User: The target is a helix-turn-helix protein domain from Gaiella occulta.

Target sequence: MCDNGLTMAEAARESGDEKLARLFAEFEGHVISPGGAAHLLGLSRKTIYTLCKRGELRAFRSDENADKYTPRWVYIPIVDIRDYAVKVGRPIADIEKWLGSSG

Starting minibinder: GPPEEMSPREYRERMRELIEAMKEVAKRVILEARRQGISSDEELFELVRERILSIAPPGFIIEREQIEEILREALEELA

Modelled complex:
Amino acid sequence: MCDNGLTMAEAARESGDEKLARLFAEFEGHVISPGGAAHLLGLSRKTIYTLCKRGELRAFRSDENADKYTPRWVYIPIVDIRDYAVKVGRPIADIEKWLGSSG
Amino acid sequence: GPPEEMSPREYRERMRELIEAMKEVAKRVILEARRQGISSDEELFELVRERILSIAPPGFIIEREQIEEILREALEELA
Repeated sequence: MCDNGLTMAEAARESGDEKLARLFAEFEGHVISPGGAAHLLGLSRKTIYTLCKRGELRAFRSDENADKYTPRWVYIPIVDIRDYAVKVGRPIADIEKWLGSSG
Repeated sequence: GPPEEMSPREYRERMRELIEAMKEVAKRVILEARRQGISSDEELFELVRERILSIAPPGFIIEREQIEEILREALEELA
């Protein structure tokens, strides 16, 4: 919900690029794409989607209808990546670097 | 300290806002490209992709299909 009644006037002065950058920054260090998760865990993207379906990794979606179709906008919390890696005994050093960069 | 965890509903709402912001950037790129005489879908795709990736943080991977969706929706909203 918008808390600022002057948001439209301020948006006219804030470029769309600046707003997009700010919104991306809110996700930086918190979530990763399935391709990034695959890289961090040394698994295929297909396996990452399977882990999401099984509930081993949370899958945050922009669209509630994902079960019928491959989700187009899926992101995974990095802490879930770390927790899964610990559970199955995979290296966590690169994952912890991602978490440390969120500060 | 670690970031505060968002609920699945909060993540979905913020992702929707991010997608809408990408569409707004795409619409500006399309309008600028049209003023320069660029109108082919492939050229518009590359310009939109380049602009969005230049803004996204390193490691935030955006798939080709996601850019195609953004472009398609932006073009529909401009029609």

All structures and effects on binding here are computed predictions, not measurements.

Would the binder mutant L18V+A56L be a stronger or a weaker candidate than the starting baseline?

Advisor: Weaker, the prediction suggests. In the binder's first helix, V18 still touches target L23, F24 and F27, and loop residue 56 still meets target F24. However, the binder shifts, and its I55 and I62 lose target F24. Shrinking one side chain while enlarging another may upset the fit around that ring.

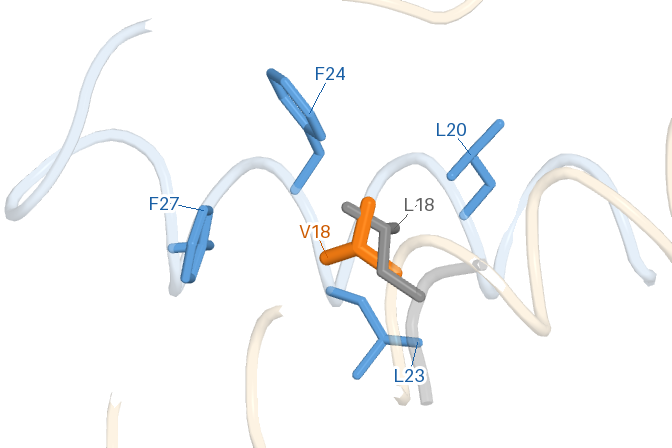
L18V is shown near target L20, L23, F24 and F27, with the old side chain gray, the new one orange and target residues blue. In every panel, a dashed line is a polar contact in that particular model; the discussion ignores those that don't recur across predictions.

User: Does E5F+V25E sacrifice binding strength?

Advisor: Yes, predicted strength falls sharply, and no reliable pose emerges. In the baseline, binder loop residue E5 forms a salt bridge with target R58, while first-helix V25 rests against target G16 and L20. Removing a charge pair and putting a carboxylate beside leucine could both be costly.

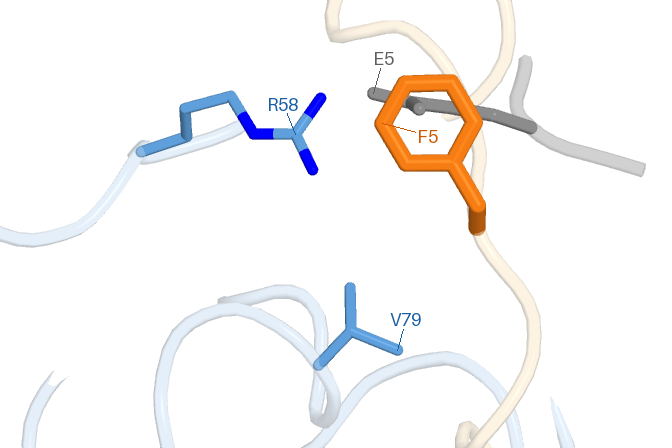
E5F is overlaid on the baseline pose beside target R58 and V79.

User: Would swapping the baseline for R14W+L18M+V25M improve our hit?

Advisor: No, it is a predicted setback. Tryptophan cannot keep binder R14's salt bridge to target E26, and flexible methionines replace branched side chains facing target L20, L23, F24 and F27. The mutant's placement is uncertain, so its contacts cannot identify the cause.

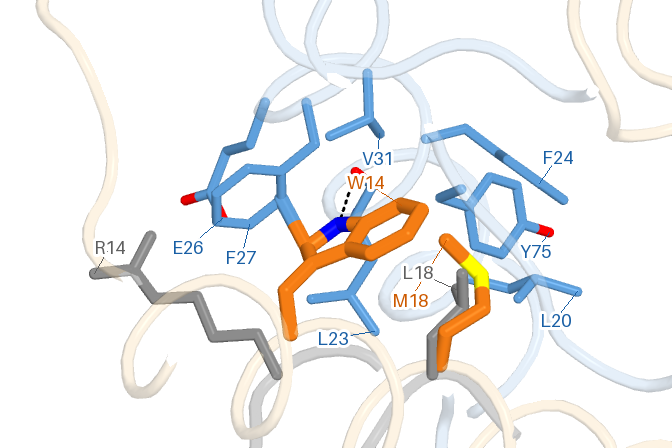
L18M+R14W is shown with target L23, F24, E26 and F27.

User: Would you expect L18H+A21V to help this binder engage the target?

Advisor: No, it is expected to hinder engagement, and no dependable pose results. Polar histidine may suit target L23, F24 and F27 less well than leucine, while valine could crowd target L20, which the binder's small A21 touches.

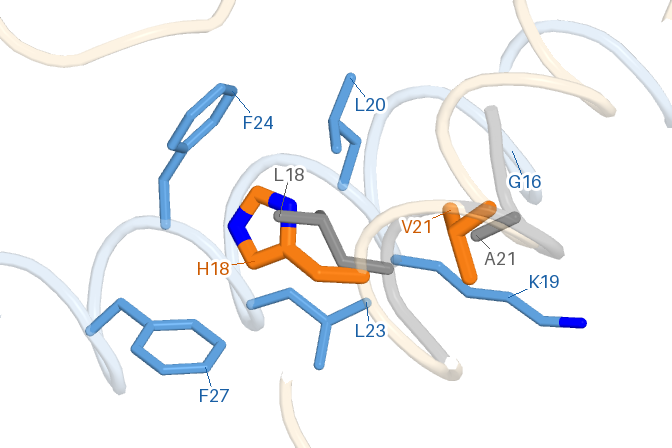
L18H+A21V appears beside target L20, L23, F24 and F27.

User: Does F60L+Q66M show enhanced affinity over the baseline?

Advisor: No, predicted affinity is diminished. Binder loop residue 60 keeps target F24 but trades target Y75 for W98. In the third helix, M66 touches target W73 and Y75 but lacks glutamine's hydrogen bond to the target R72 backbone. Binder R51 also loses its salt bridge to target D17. These losses may outweigh binder E63's new contacts with target S33 and G35.

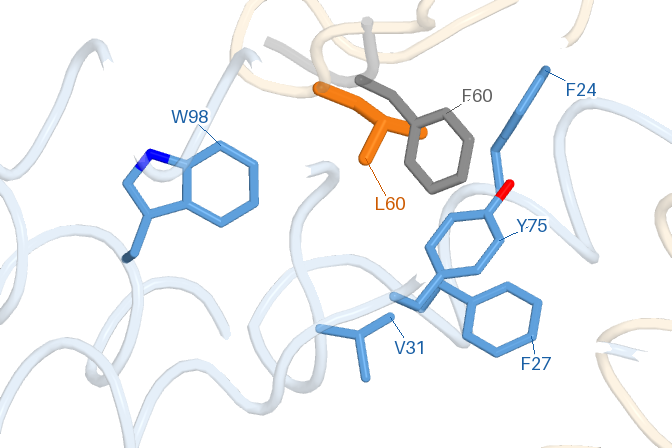
F60L is shown among target F24, F27, Y75 and W98.

User: Classify the effect of M15E+L18D on binding as increased, decreased or unchanged.

Advisor: Greatly decreased, by prediction, with no trustworthy pose. Between them, binder M15 and L18 cover target L23, F24, F27, W73 and Y75. Burying acidic side chains on that largely nonpolar surface would probably strip them of water with little compensation.

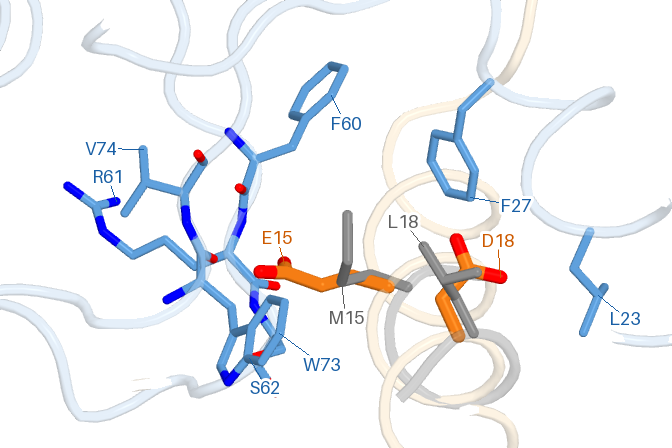
L18D+M15E is overlaid on the baseline pose near target L23, F27, S62 and W73.

User: Would Y11F+K23R+P58R be a stronger or a weaker candidate?

Advisor: Stronger, as modelled, so it becomes the baseline. Without its hydroxyl, first-helix residue 11 keeps target F27 and F60 and exchanges target V31 for R61. Neither new arginine makes a lasting contact. Elsewhere, binder E4 gains a hydrogen bond to target H30, and binder R16 to the target S62 backbone. Phenylalanine plausibly suits this aromatic patch, but its contribution is not isolated.

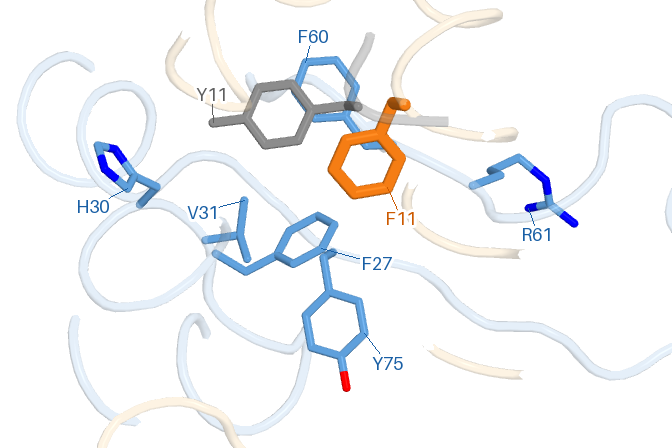
Y11F appears with target F27, V31, F60 and R61.

User: Does E4D+L18K+I19V sacrifice binding strength?

Advisor: Yes, the predicted loss is large, and the binder has no settled placement. Lysine brings charge to the hydrophobic patch under binder L18. The other edits shorten loop residue E4, which reaches target H30, and first-helix I19, which touches target W73. Any of these could contribute.

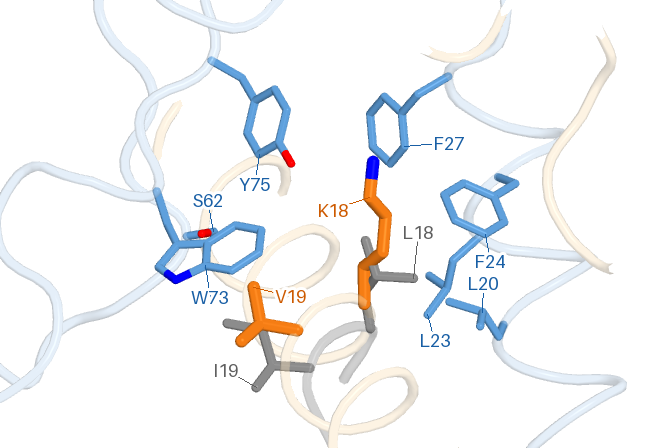
L18K+I19V is shown near target L23, F24, F27 and W73.

User: Would swapping the baseline for F11I+I19L+E63Q improve our hit?

Advisor: No, a setback is predicted. Binder I11 still meets target F27 and F60, though without an aromatic ring, and L19 reaches target P71 as well as W73. Binder loop residue 63 loses its hydrogen bond to target S33, and binder E4 leaves target H30. The added packing apparently fails to compensate.

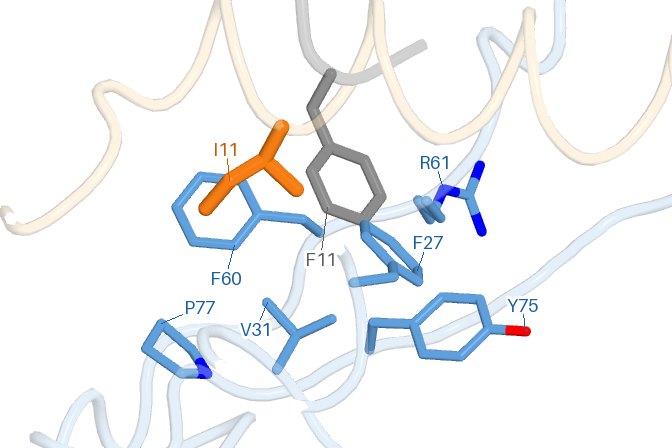
F11I appears beside target F27, V31, F60 and R61.

User: Would you expect L18Y+E69G to help engagement?

Advisor: No, it is expected to hinder it severely. The bulkier binder Y18 loses target F27 and reaches L20 and Y75, while binder R12 loses packing against target S62 and D63. Binder position 69 only grazes target P71 either way, but glycine could destabilize the third helix.

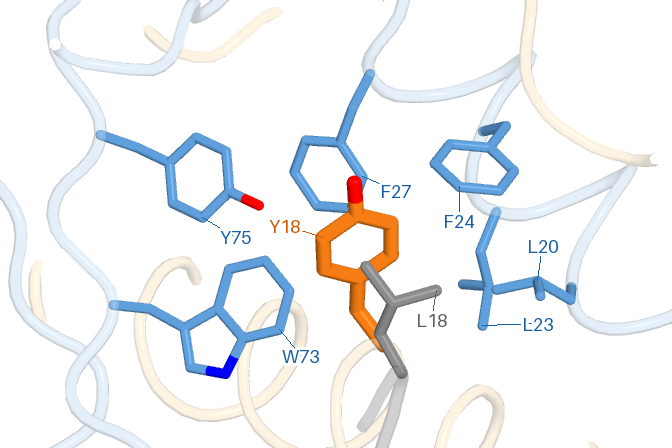
L18Y is shown among target L20, L23, F24, F27 and Y75.

User: Does R12N+R14Y show enhanced affinity over the baseline?

Advisor: No, computed affinity is diminished. These first-helix arginines form salt bridges with target E64 and E26, respectively. Their replacements make hydrogen bonds to the target backbone at R61 and L23 and find new packing, which may be a poor exchange for charge pairing.

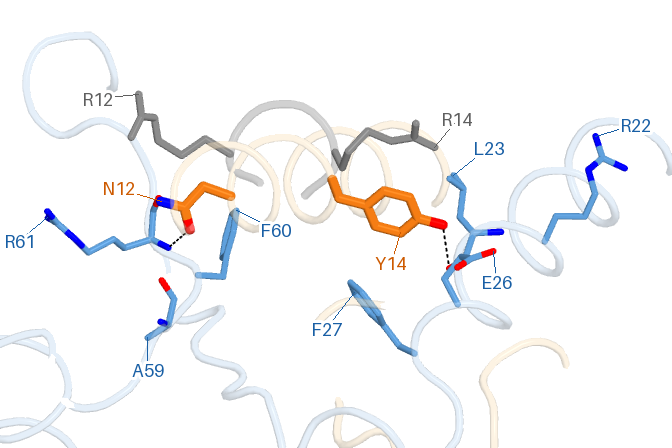
R12N+R14Y appears with target L23, E26, F60 and R61.

User: Classify the effect of I62L+E73Y on binding.

Advisor: Increased, by prediction, and both edits join the baseline. Binder loop residue 62 touches target F24 and W73 before and after, while third-helix residue 73 has no consistent partner in either form. Binder E69 gains a hydrogen bond to target W73. The edited residues' own contacts do not explain the gain.

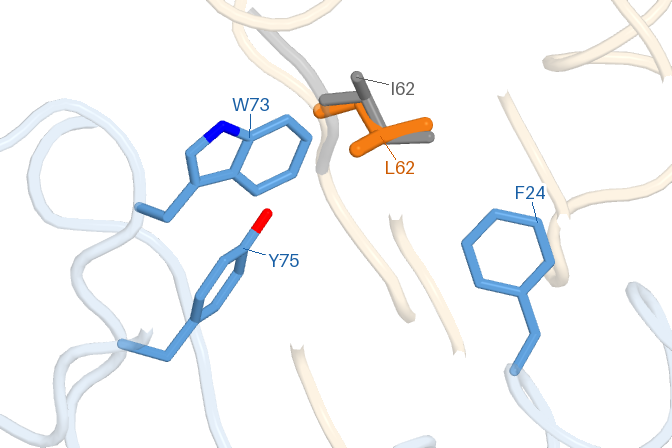
I62L is shown beside target F24, W73 and Y75.

User: Would R12L+M15F+E63K be a stronger or a weaker candidate?

Advisor: Far weaker, the prediction suggests. Binder residue 12 loses its contacts, including the salt bridge to target E64, and F15 misses target F27, which methionine reaches. Reversing the charge at binder position 63 removes hydrogen bonds to target S33 and G35 and a salt bridge to target R45, which may now repel it.

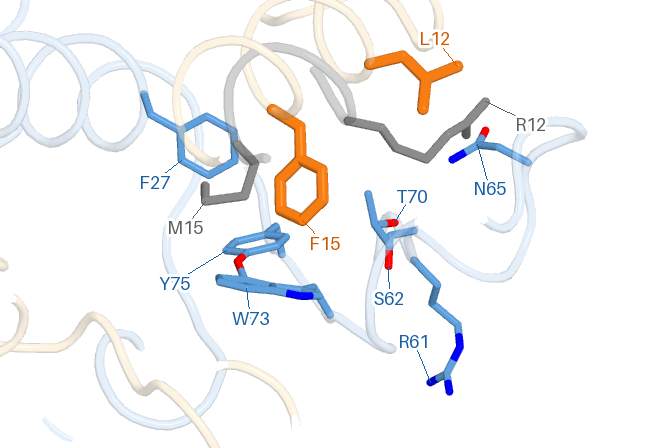
M15F+R12L appears near target F27, S62, W73 and Y75.

User: Does M6F+A56S sacrifice binding strength?

Advisor: No, predicted strength improves, making this mutant the baseline. Both edits sit in binder loops. Where M6 only brushes target F60, F6 lies against target F27 and F60. S56 keeps alanine's contact with target F24 and adds a hydrogen bond to target E28. Either edit could help, and binder E5 also pairs with target R58, although binder E4 loses its hold on target H30.

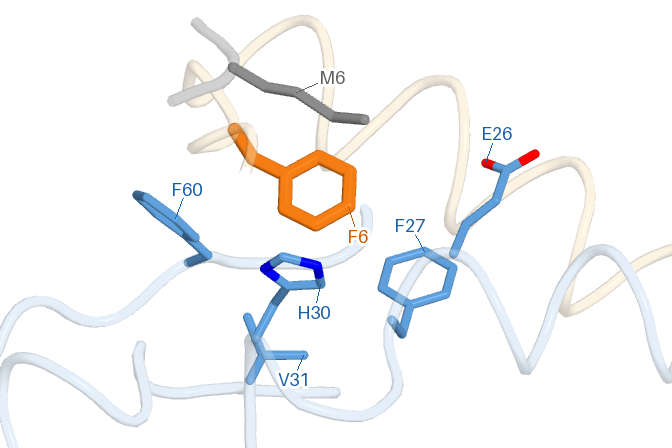
M6F is shown with target F27, H30, V31 and F60.

User: Would swapping the baseline for E4R+E20R+M22F improve our hit?

Advisor: No, it is predicted to be a lateral change, so the baseline stays. Binder R4 engages target H30 more closely than glutamate does, and position 20 still lacks a stable partner. First-helix F22 keeps target L20 and W73 but loses methionine's contact with F24. Gains and losses may cancel.

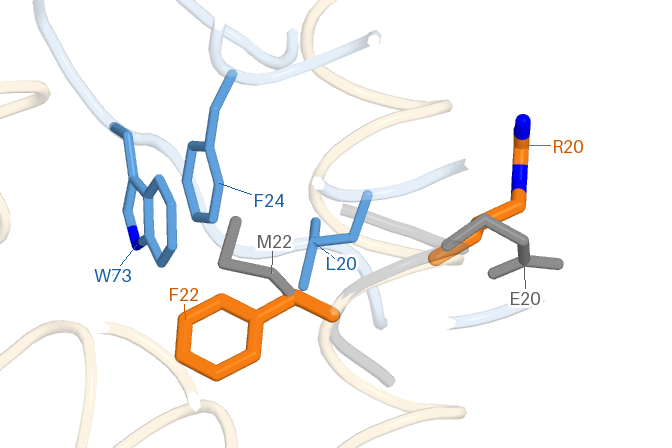
M22F+E20R appears with target L20, F24 and W73.

User: Would you expect M22F+F60I to help engagement?

Advisor: No, it is expected to hinder it. Binder F22 again misses target F24, while I60 keeps that residue but loses target F27 and Y75. Since the previous mutant tolerates M22F, losing the ring at binder position 60 is the likelier cause, though it is not tested alone.

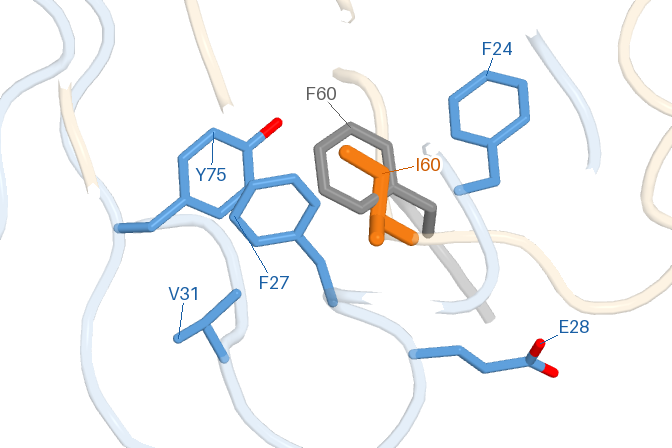
F60I is shown beside target F24, F27 and Y75.

User: Which design comes out best?

Advisor: The baseline carrying M6F+Y11F+K23R+A56S+P58R+I62L+E73Y, which is predicted to bind far better than the start, with a confidently modelled interface.

Final sequence: GPPEEFSPREFRERMRELIEAMREVAKRVILEARRQGISSDEELFELVRERILSISPRGFILEREQIEEILRYALEELA

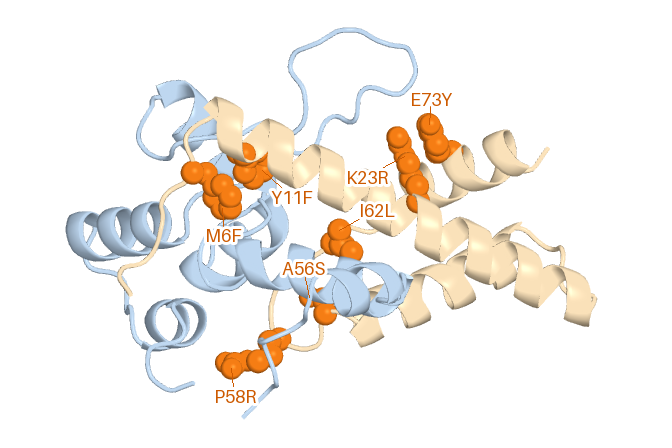
The final complex shows the target in pale blue and the binder in pale orange, with side chains changed from the start as orange spheres.

User: What does this target want from a binder?

Advisor: The predictions favor hydrophobic cover over target L20, L23, F24, F27, F60, W73 and Y75. The binder supplies aliphatic M15, L18, I19, M22, V25, I55 and L62, along with phenylalanines at 6, 11 and 60. Around that core they favor matched polar partners: binder E5 with target R58, R14 with target E26, R28 with target D17, R12 near target D63 and E64, S56 with target E28, and E63 with target S33 and G35.

Because the edits come in groups, rules for single positions remain inferences. Still, every mutant replacing binder L18 fares worse. The predictions also argue against adding charge at binder positions 15, 18 or 25, removing the rings at 11 or 60, and giving up the charged side chains at 5, 12, 14 or 63.